# Shaping a minibinder against the SFRP5 FZ domain

A tyrosine at the end of a helix, offering both an aromatic ring and a hydroxyl group, marks this site on the FZ domain of mouse secreted frizzled-related protein 5 (SFRP5).

Target sequence: SKPPQCLDIPADLPLCHTVGYKRMRLPNLLEHESLAEVKQQASSWLPLLAKRCHSDTQVFLCSLFAPVCLDRPIYPCRSLCEAARAGCAPLMEAYGFPWPEMLHCHKFPLDNDLCIAV

Starting minibinder, 80 residues: MEARLRELVDEYIRRRREGGGEDVAIATWREMKAVLEENGFTQEQALFVFLAFLALADAPDEEEMEREFEKILAVVRRFQ

Predicted structure:
């Protein structure tokens, strides 16, 4: 596998360009290894973000697609996932979709000082 | 399949022109999802078509809705 790398979050990654931190780690938490792959995969989620179903949805999604660049991977805390889910899952369920398995909150650590909390 | 999706989006555009809201968008999507499932799409594949549909439903006018439908078709074709 390729060694981890840090890069600037580019303007043509609009899901995450405005998230509040400037540098991202690859591979990301979804195991995408290139910026091109991240751009392709993350762009699908822009319409959900545009619905503004929760204020923390951007930081939650960006913690997966464009994680902050530190020495070790930093995961979203379960509470951050639960906050995004609580706001956005009702919208998805109205259209017939359960909260997606890739975003299930049980995958993420209970809150601690090593993960990203609300 | 694409012809049926076109028909459903045309009906959505007509209903939205007549003042329909989110209930019309939900009804339209439910029919589109059934079409996708009849054509072998998995839940994950249908999810990505749904996300593209949200952009169509949020479009400000019919010209933008047509452009968003082309994106929906692009997603559909990726999984065929």
């Amino acid at each position: 596998s390729k060694p981890p790398q840090c890069l600037d979050i580019p303007a043509d990654l609009p899901l995450c360009h405005t998230v509040g931190y400037k540098r991202m780690r690859l591979p990301n938490l979804l195991e995408h290894e290139s910026l091109a792959e991240v751009k392709q995969q993350a762009s699908s989620w822009l319409p959900l973000l545009a619905k503004r179903c929760h204020s923390d949805t951007q930081v939650f999604l960006c913690s997966l697609f464009a994680p902050v660049c530190l020495d070790r991977p930093i995961y979203p805390c379960r509470s951050l996932c639960e906050a995004a889910r609580a706001g956005c899952a009702p919208l998805m369920e109205a259209y017939g979709f359960p909260w997606p398995e890739m975003l299930h909150c049980h995958k993420f650590p209970l809150d601690n000082d090593l993960c990203i909390a609300v | 399949m694409e012809a049926r999706l076109r028909e459903l989006v045309d009906e959505y555009i007509r209903r939205r022109r007549e003042g329909g809201g989110e209930d019309v968008a939900i009804a339209t999507w439910r029919e589109m999802k059934a079409v996708l499932e009849e054509n072998g799409f998995t839940q994950e594949q249908a999810l990505f078509v749904f996300l593209a549909f949200l952009a169509l439903a949020d479009a400000p006018d019919e010209e933008e809705m047509e452009r968003e439908f082309e994106k929906i078709l692009a997603v559909v074709r990726r999984f065929q």

All structures and binding effects here were predicted by computer, not measured in a laboratory.

Initially, binder helices 2 and 3 enclosed that tyrosine, Tyr95, and the target's nearby Phe97. Helix 3 also ran along the target helix bearing Ser44 and Lys51. Each trial mutated the best design so far, and mutations were carried forward only when predicted binding improved.

## The middle of helix 3

Trial 1 assessed F48K and L51M; the binder was predicted to underperform the starting design. Binder Phe48 had rested against target Ser44, whereas lysine found no steady partner. Methionine kept the leucine's contacts and added target Leu48, but the binder lost its salt bridge from Asp58 to target Lys51, along with packing against target Met92 and Pro100.

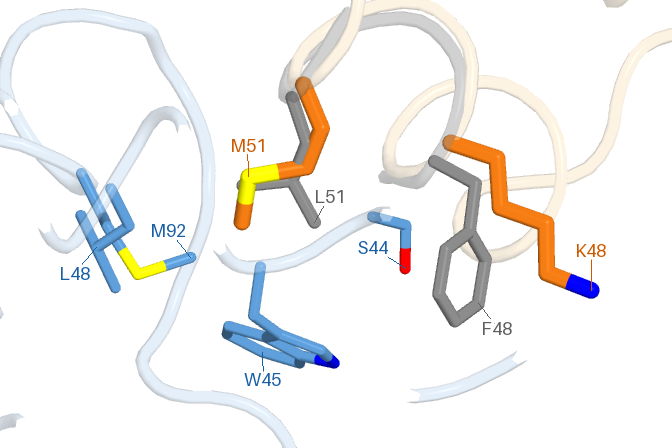
F48K and L51M, with old side chains in gray, new ones in orange, and target Ser44, Trp45, Leu48 and Met92 in blue. Here and below, any dashes link polar atoms that lie close in one sampled model; the text counts only contacts that most of the models share.

## Around target Tyr95

In trial 2, the W29Y and F50W variant, set against the starting design, was a stronger predicted binder and became the best design so far. On helix 2, Tyr29 still touched target Tyr95 and Phe97, though without tryptophan's hydrogen bond to the Tyr95 backbone. On helix 3, the larger Trp50 additionally reached target Leu91. Binder Arg30 also engaged target Tyr95 and the Glu93 backbone. Either mutation could have supplied the gain.

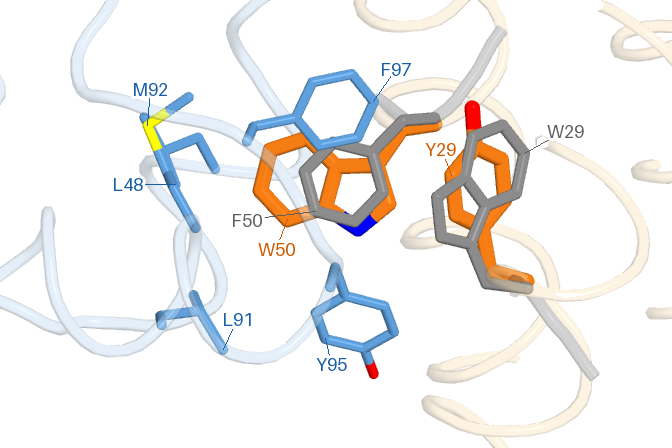
W29Y and F50W beside target Leu91, Met92, Tyr95 and Phe97.

Trial 3 introduced R30H and D58Q. All told, the variant bound more weakly in the model. Binder Arg30 had hydrogen-bonded to the backbone of target Glu93 and Ala94, and the shorter histidine reached only Ala94. Arginine plausibly suited the exposed carbonyls at this helix end. Binder Gln58 gained a hydrogen bond to the target's Pro47 backbone, but its share in the outcome was unclear.

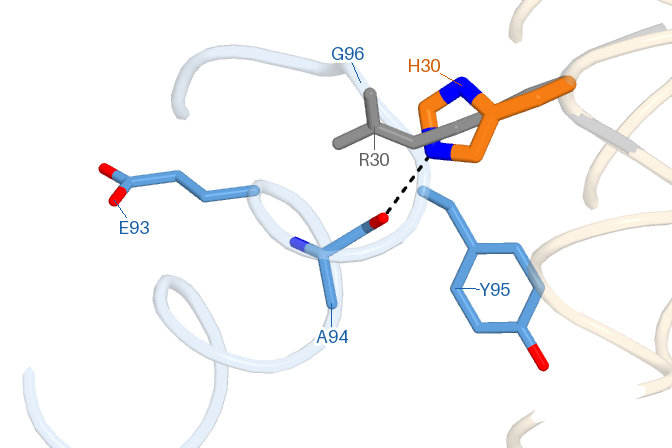
R30H beside target Glu93, Ala94 and Tyr95.

Trial 4 assessed R15L and W50F; the binder was predicted to underperform the best design so far. Position 15, on helix 1, made no steady target contact in either form. Binder Phe50 fell short of target Leu91, and binder Glu22 lost a salt bridge to target Lys51. New packing by binder Phe53 and Leu54 apparently did not compensate.

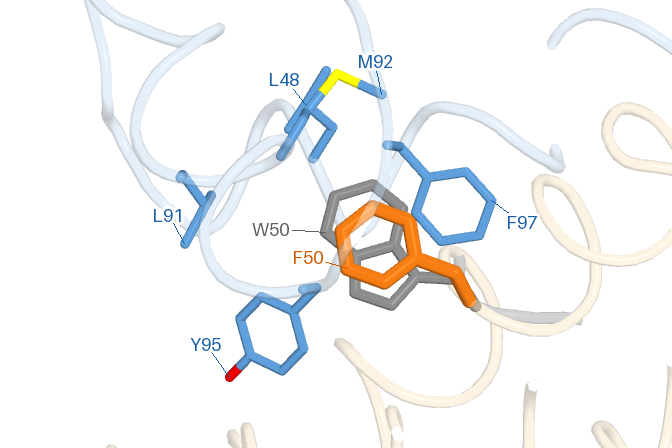
W50F among target Leu48, Leu91, Met92, Tyr95 and Phe97.

In trial 5, the I26Y and W50I variant, set against the best design so far, was a far weaker predicted binder. Binder Ile26 had covered target Ala94 and Tyr95, while Trp50 had spanned the neighboring hydrophobic patch. The variant could not be placed reliably on the target, so its contacts offered no explanation.

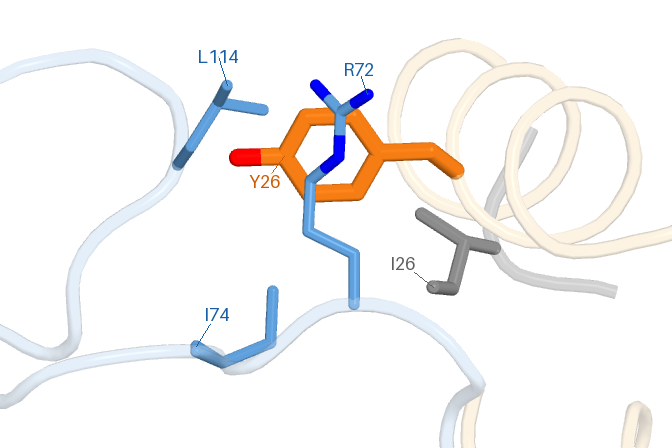
I26Y, with the old binder laid onto the new pose and target Arg72, Ile74 and Leu114 drawn.

Trial 6 paired E22V with I26Y, both on helix 2. Overall, the variant was computed to bind more weakly. Valine could not form glutamate's salt bridge to target Lys51, and binder Lys33 lost its hydrogen bond to the target's Gly96 backbone. Binder Tyr26 kept isoleucine's contacts, hinting that W50I had contributed to the larger drop in trial 5.

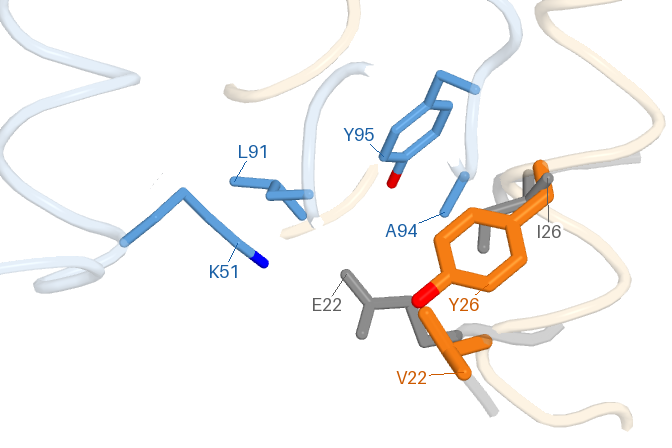
E22V and I26Y near target Lys51, Ala94 and Tyr95.

## Target Ser44 and the Phe97 loop

Trial 7 assessed K33L and F48W; the modelled binder underperformed the best design so far. Binder Lys33 had lain against target Phe97 and hydrogen-bonded to the Gly96 backbone. Leucine, with no side-chain donor, merely touched Gly96. The bulkier binder Trp48 added target Gln41 to its Ser44 contact, so broader packing there did not ensure a gain.

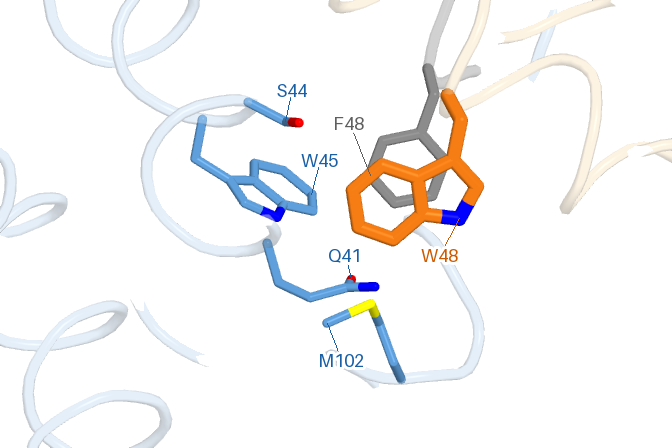
F48W beside target Gln41, Ser44 and Trp45.

In trial 8, the A46S, F48K, W50L and I72V variant was a far weaker predicted binder than the best design so far. Binder Ser46 still touched target Phe97, binder Lys48 hydrogen-bonded to target Gln41 and Ser44, and position 72 on helix 4 stayed off the interface. Binder Leu50 lost target Leu91 and Met92, suggesting that it underfilled the patch, although its effect was not isolated.

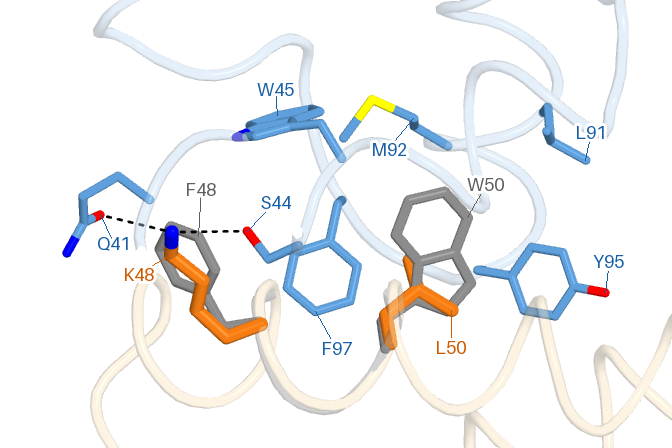
W50L and F48K with target Gln41, Ser44, Leu91, Met92, Tyr95 and Phe97.

## The aromatic pair and its surroundings

Trial 9 introduced I26F and Y29F. All told, predicted binding was about the same. Both phenylalanines preserved their predecessors' packing around target Tyr95. Binder Glu22 and Lys33 lost their polar links while Phe53 and Leu54 gained packing, perhaps an even exchange.

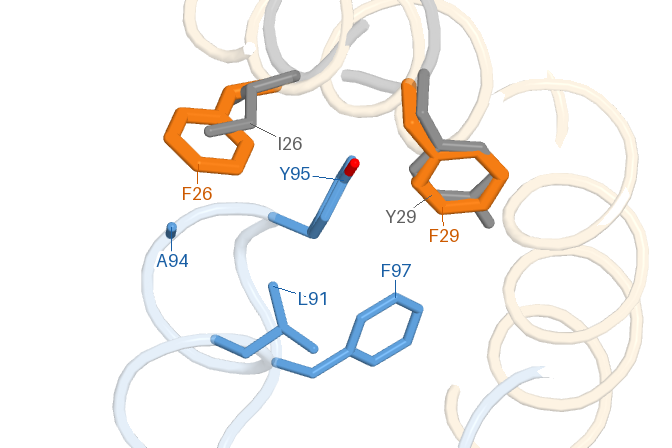
I26F and Y29F beside target Ala94, Tyr95 and Phe97.

Trial 10 assessed L8I, R14K, Y29M and Q43E; the binder was predicted to outperform the best design so far, and all four mutations were kept. Positions 8 and 14 on helix 1 remained off the interface. The binder's flexible Met29 took over the packing against target Tyr95 and Phe97, so a ring appeared unnecessary there. Position 43 on helix 3 shifted from target Phe97 to Pro98, and binder Trp50 gained target Leu48. No single mutation could be credited.

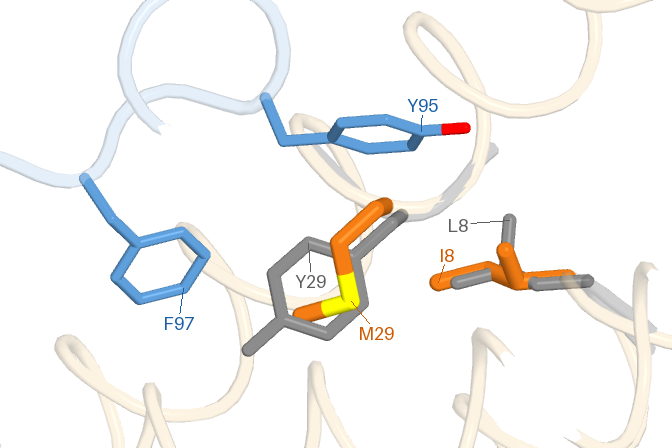
Y29M and L8I, with target Tyr95 and Phe97.

In trial 11, the I13V, W50F, A55R and E68D variant, set against this new best, was a roughly equivalent predicted binder. Binder positions 13 and 68 had no steady target partners, and Arg55 touched target Pro47 just as alanine had. Binder Phe50 gave up target Leu48, but binder Leu54 picked it up, possibly offsetting the smaller ring.

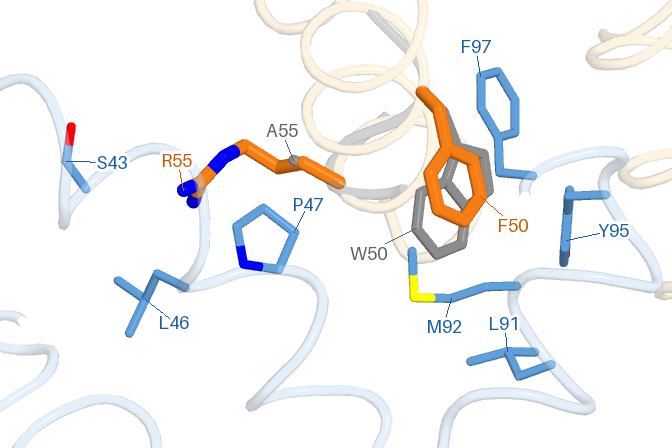
W50F and A55R with target Pro47, Met92, Tyr95 and Phe97.

Trial 12 combined M29L and A46V. Taken together, they made predicted binding far weaker. Both residues kept their target partners, including Phe97, yet binder Glu22 lost its bonds to target Lys51 and Tyr95, and binder Arg30 lost the target's Glu93 backbone. Branched side chains may have fitted poorly against the target's rings and displaced helix 2.

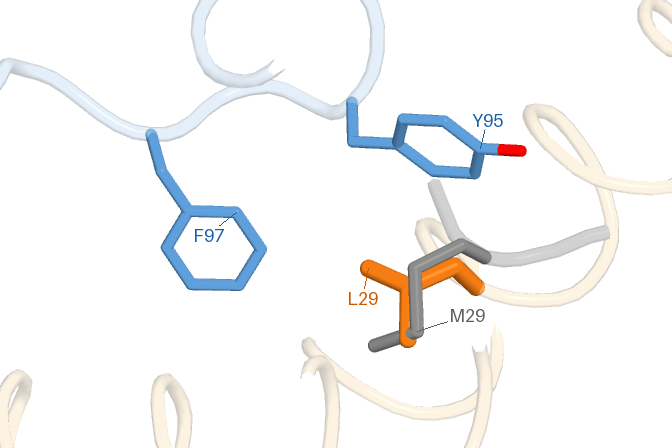
M29L beside target Tyr95 and Phe97.

## Along helix 3 and the interface rim

Trial 13 assessed W50N and L51I; the binder was predicted to fall far below the best design so far. Binder Trp50 had covered target Leu48, Met92, Tyr95 and Phe97, while binder Leu51 had met target Ser44 and Trp45. No dependable arrangement emerged for the variant. A small, polar asparagine probably suited the hydrophobic patch poorly, though isoleucine may also have hurt.

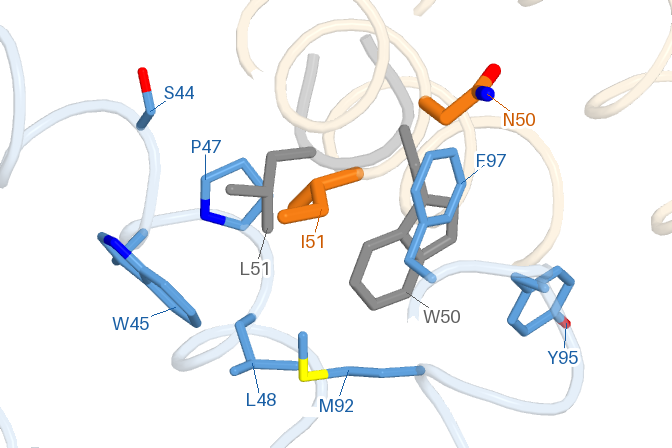
W50N and L51I with target Ser44, Trp45, Leu48, Met92, Tyr95 and Phe97.

In trial 14, the E22I and A55W variant was a roughly equivalent predicted binder to the best design so far. Isoleucine gave up glutamate's bonds to target Lys51 and Tyr95 and only grazed the surface. Tryptophan extended alanine's contact with target Pro47 to Leu46 and Ala50, so a gain at one spot may have balanced losses elsewhere.

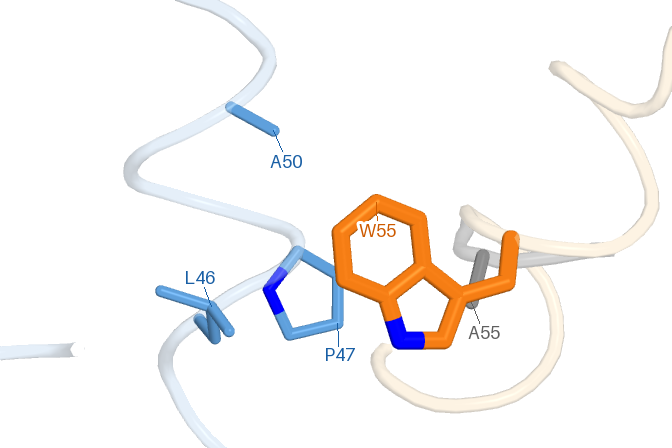
A55W beside target Leu46, Pro47 and Ala50.

Trial 15 introduced E37M and W50F. All told, the variant was computed to bind slightly more strongly, and both mutations were kept. Position 37 on helix 2 had no steady target contact before or after. Target Leu48 again passed from binder position 50 to Leu54, as in trial 11, so the contacts did not explain the small gain.

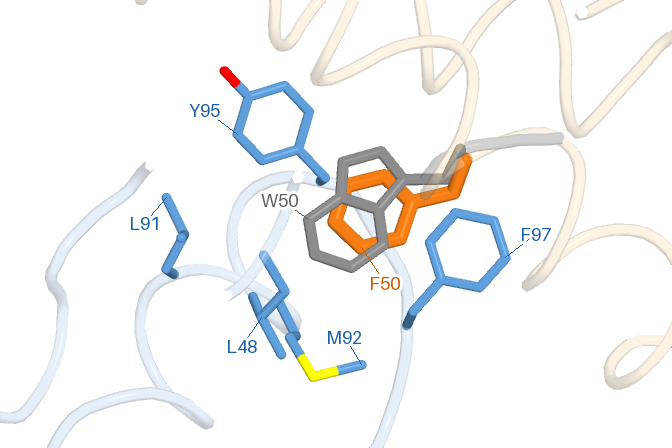
W50F among target Leu48, Met92, Tyr95 and Phe97.

Trial 16 assessed E43Q and F48R; the modelled binder performed much like the best design so far. Binder Glu43 had rested on target Pro98, whereas glutamine only brushed that loop. Binder Arg48 replaced ring packing with hydrogen bonds to target Gln41 and Ser44, apparently a comparable way to meet this polar edge.

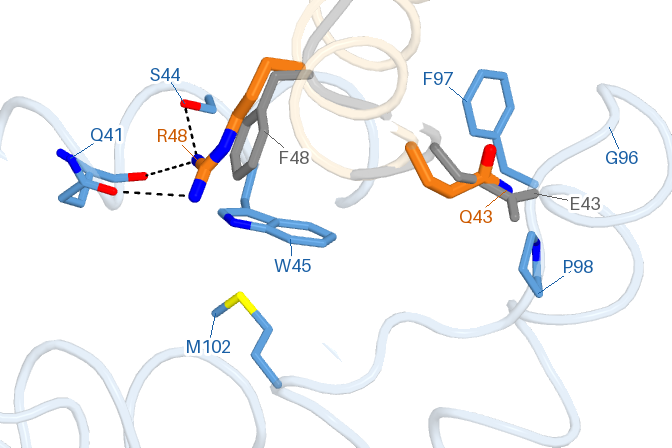
F48R and E43Q with target Gln41, Ser44, Phe97 and Pro98.

## The whole interface

The best design overall came from trial 15, with a confidently modelled interface and far better predicted binding than the start. It carried L8I, R14K, W29M, E37M and Q43E, and position 50 had returned to phenylalanine.

Final sequence: MEARLREIVDEYIKRRREGGGEDVAIATMREMKAVLMENGFTEEQALFVFLAFLALADAPDEEEMEREFEKILAVVRRFQ

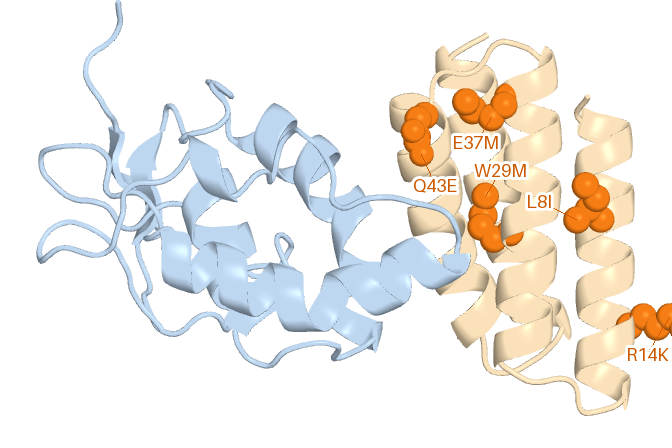
The final complex, with the target pale blue, the binder pale orange and side chains that differ from the start as orange spheres.

The predictions favored a hydrophobic enclosure for target Tyr95 and Phe97, built around phenylalanine or tryptophan at binder position 50. Methionine or an aromatic ring served at binder position 29, supported by Ile26, Leu47 and the small Ala25 and Ala46. Binder Leu51 and Leu54 extended the packing along the adjacent target helix.

Around this core, the favored design kept polar links from binder Arg30 and Lys33 to the target backbone, and from binder Glu22 and Asp58 to target Lys51. The binder's rim was more tolerant, with little predicted change in variants carrying Ile22, Arg48, Arg55 or Trp55.

The predictions most disfavored designs with isoleucine, leucine or asparagine at binder position 50, or with Leu29 and Val46 together. Designs that shortened binder Arg30 or Lys33 also fared worse. Because every trial combined mutations, these preferences remained inferences about the individual positions.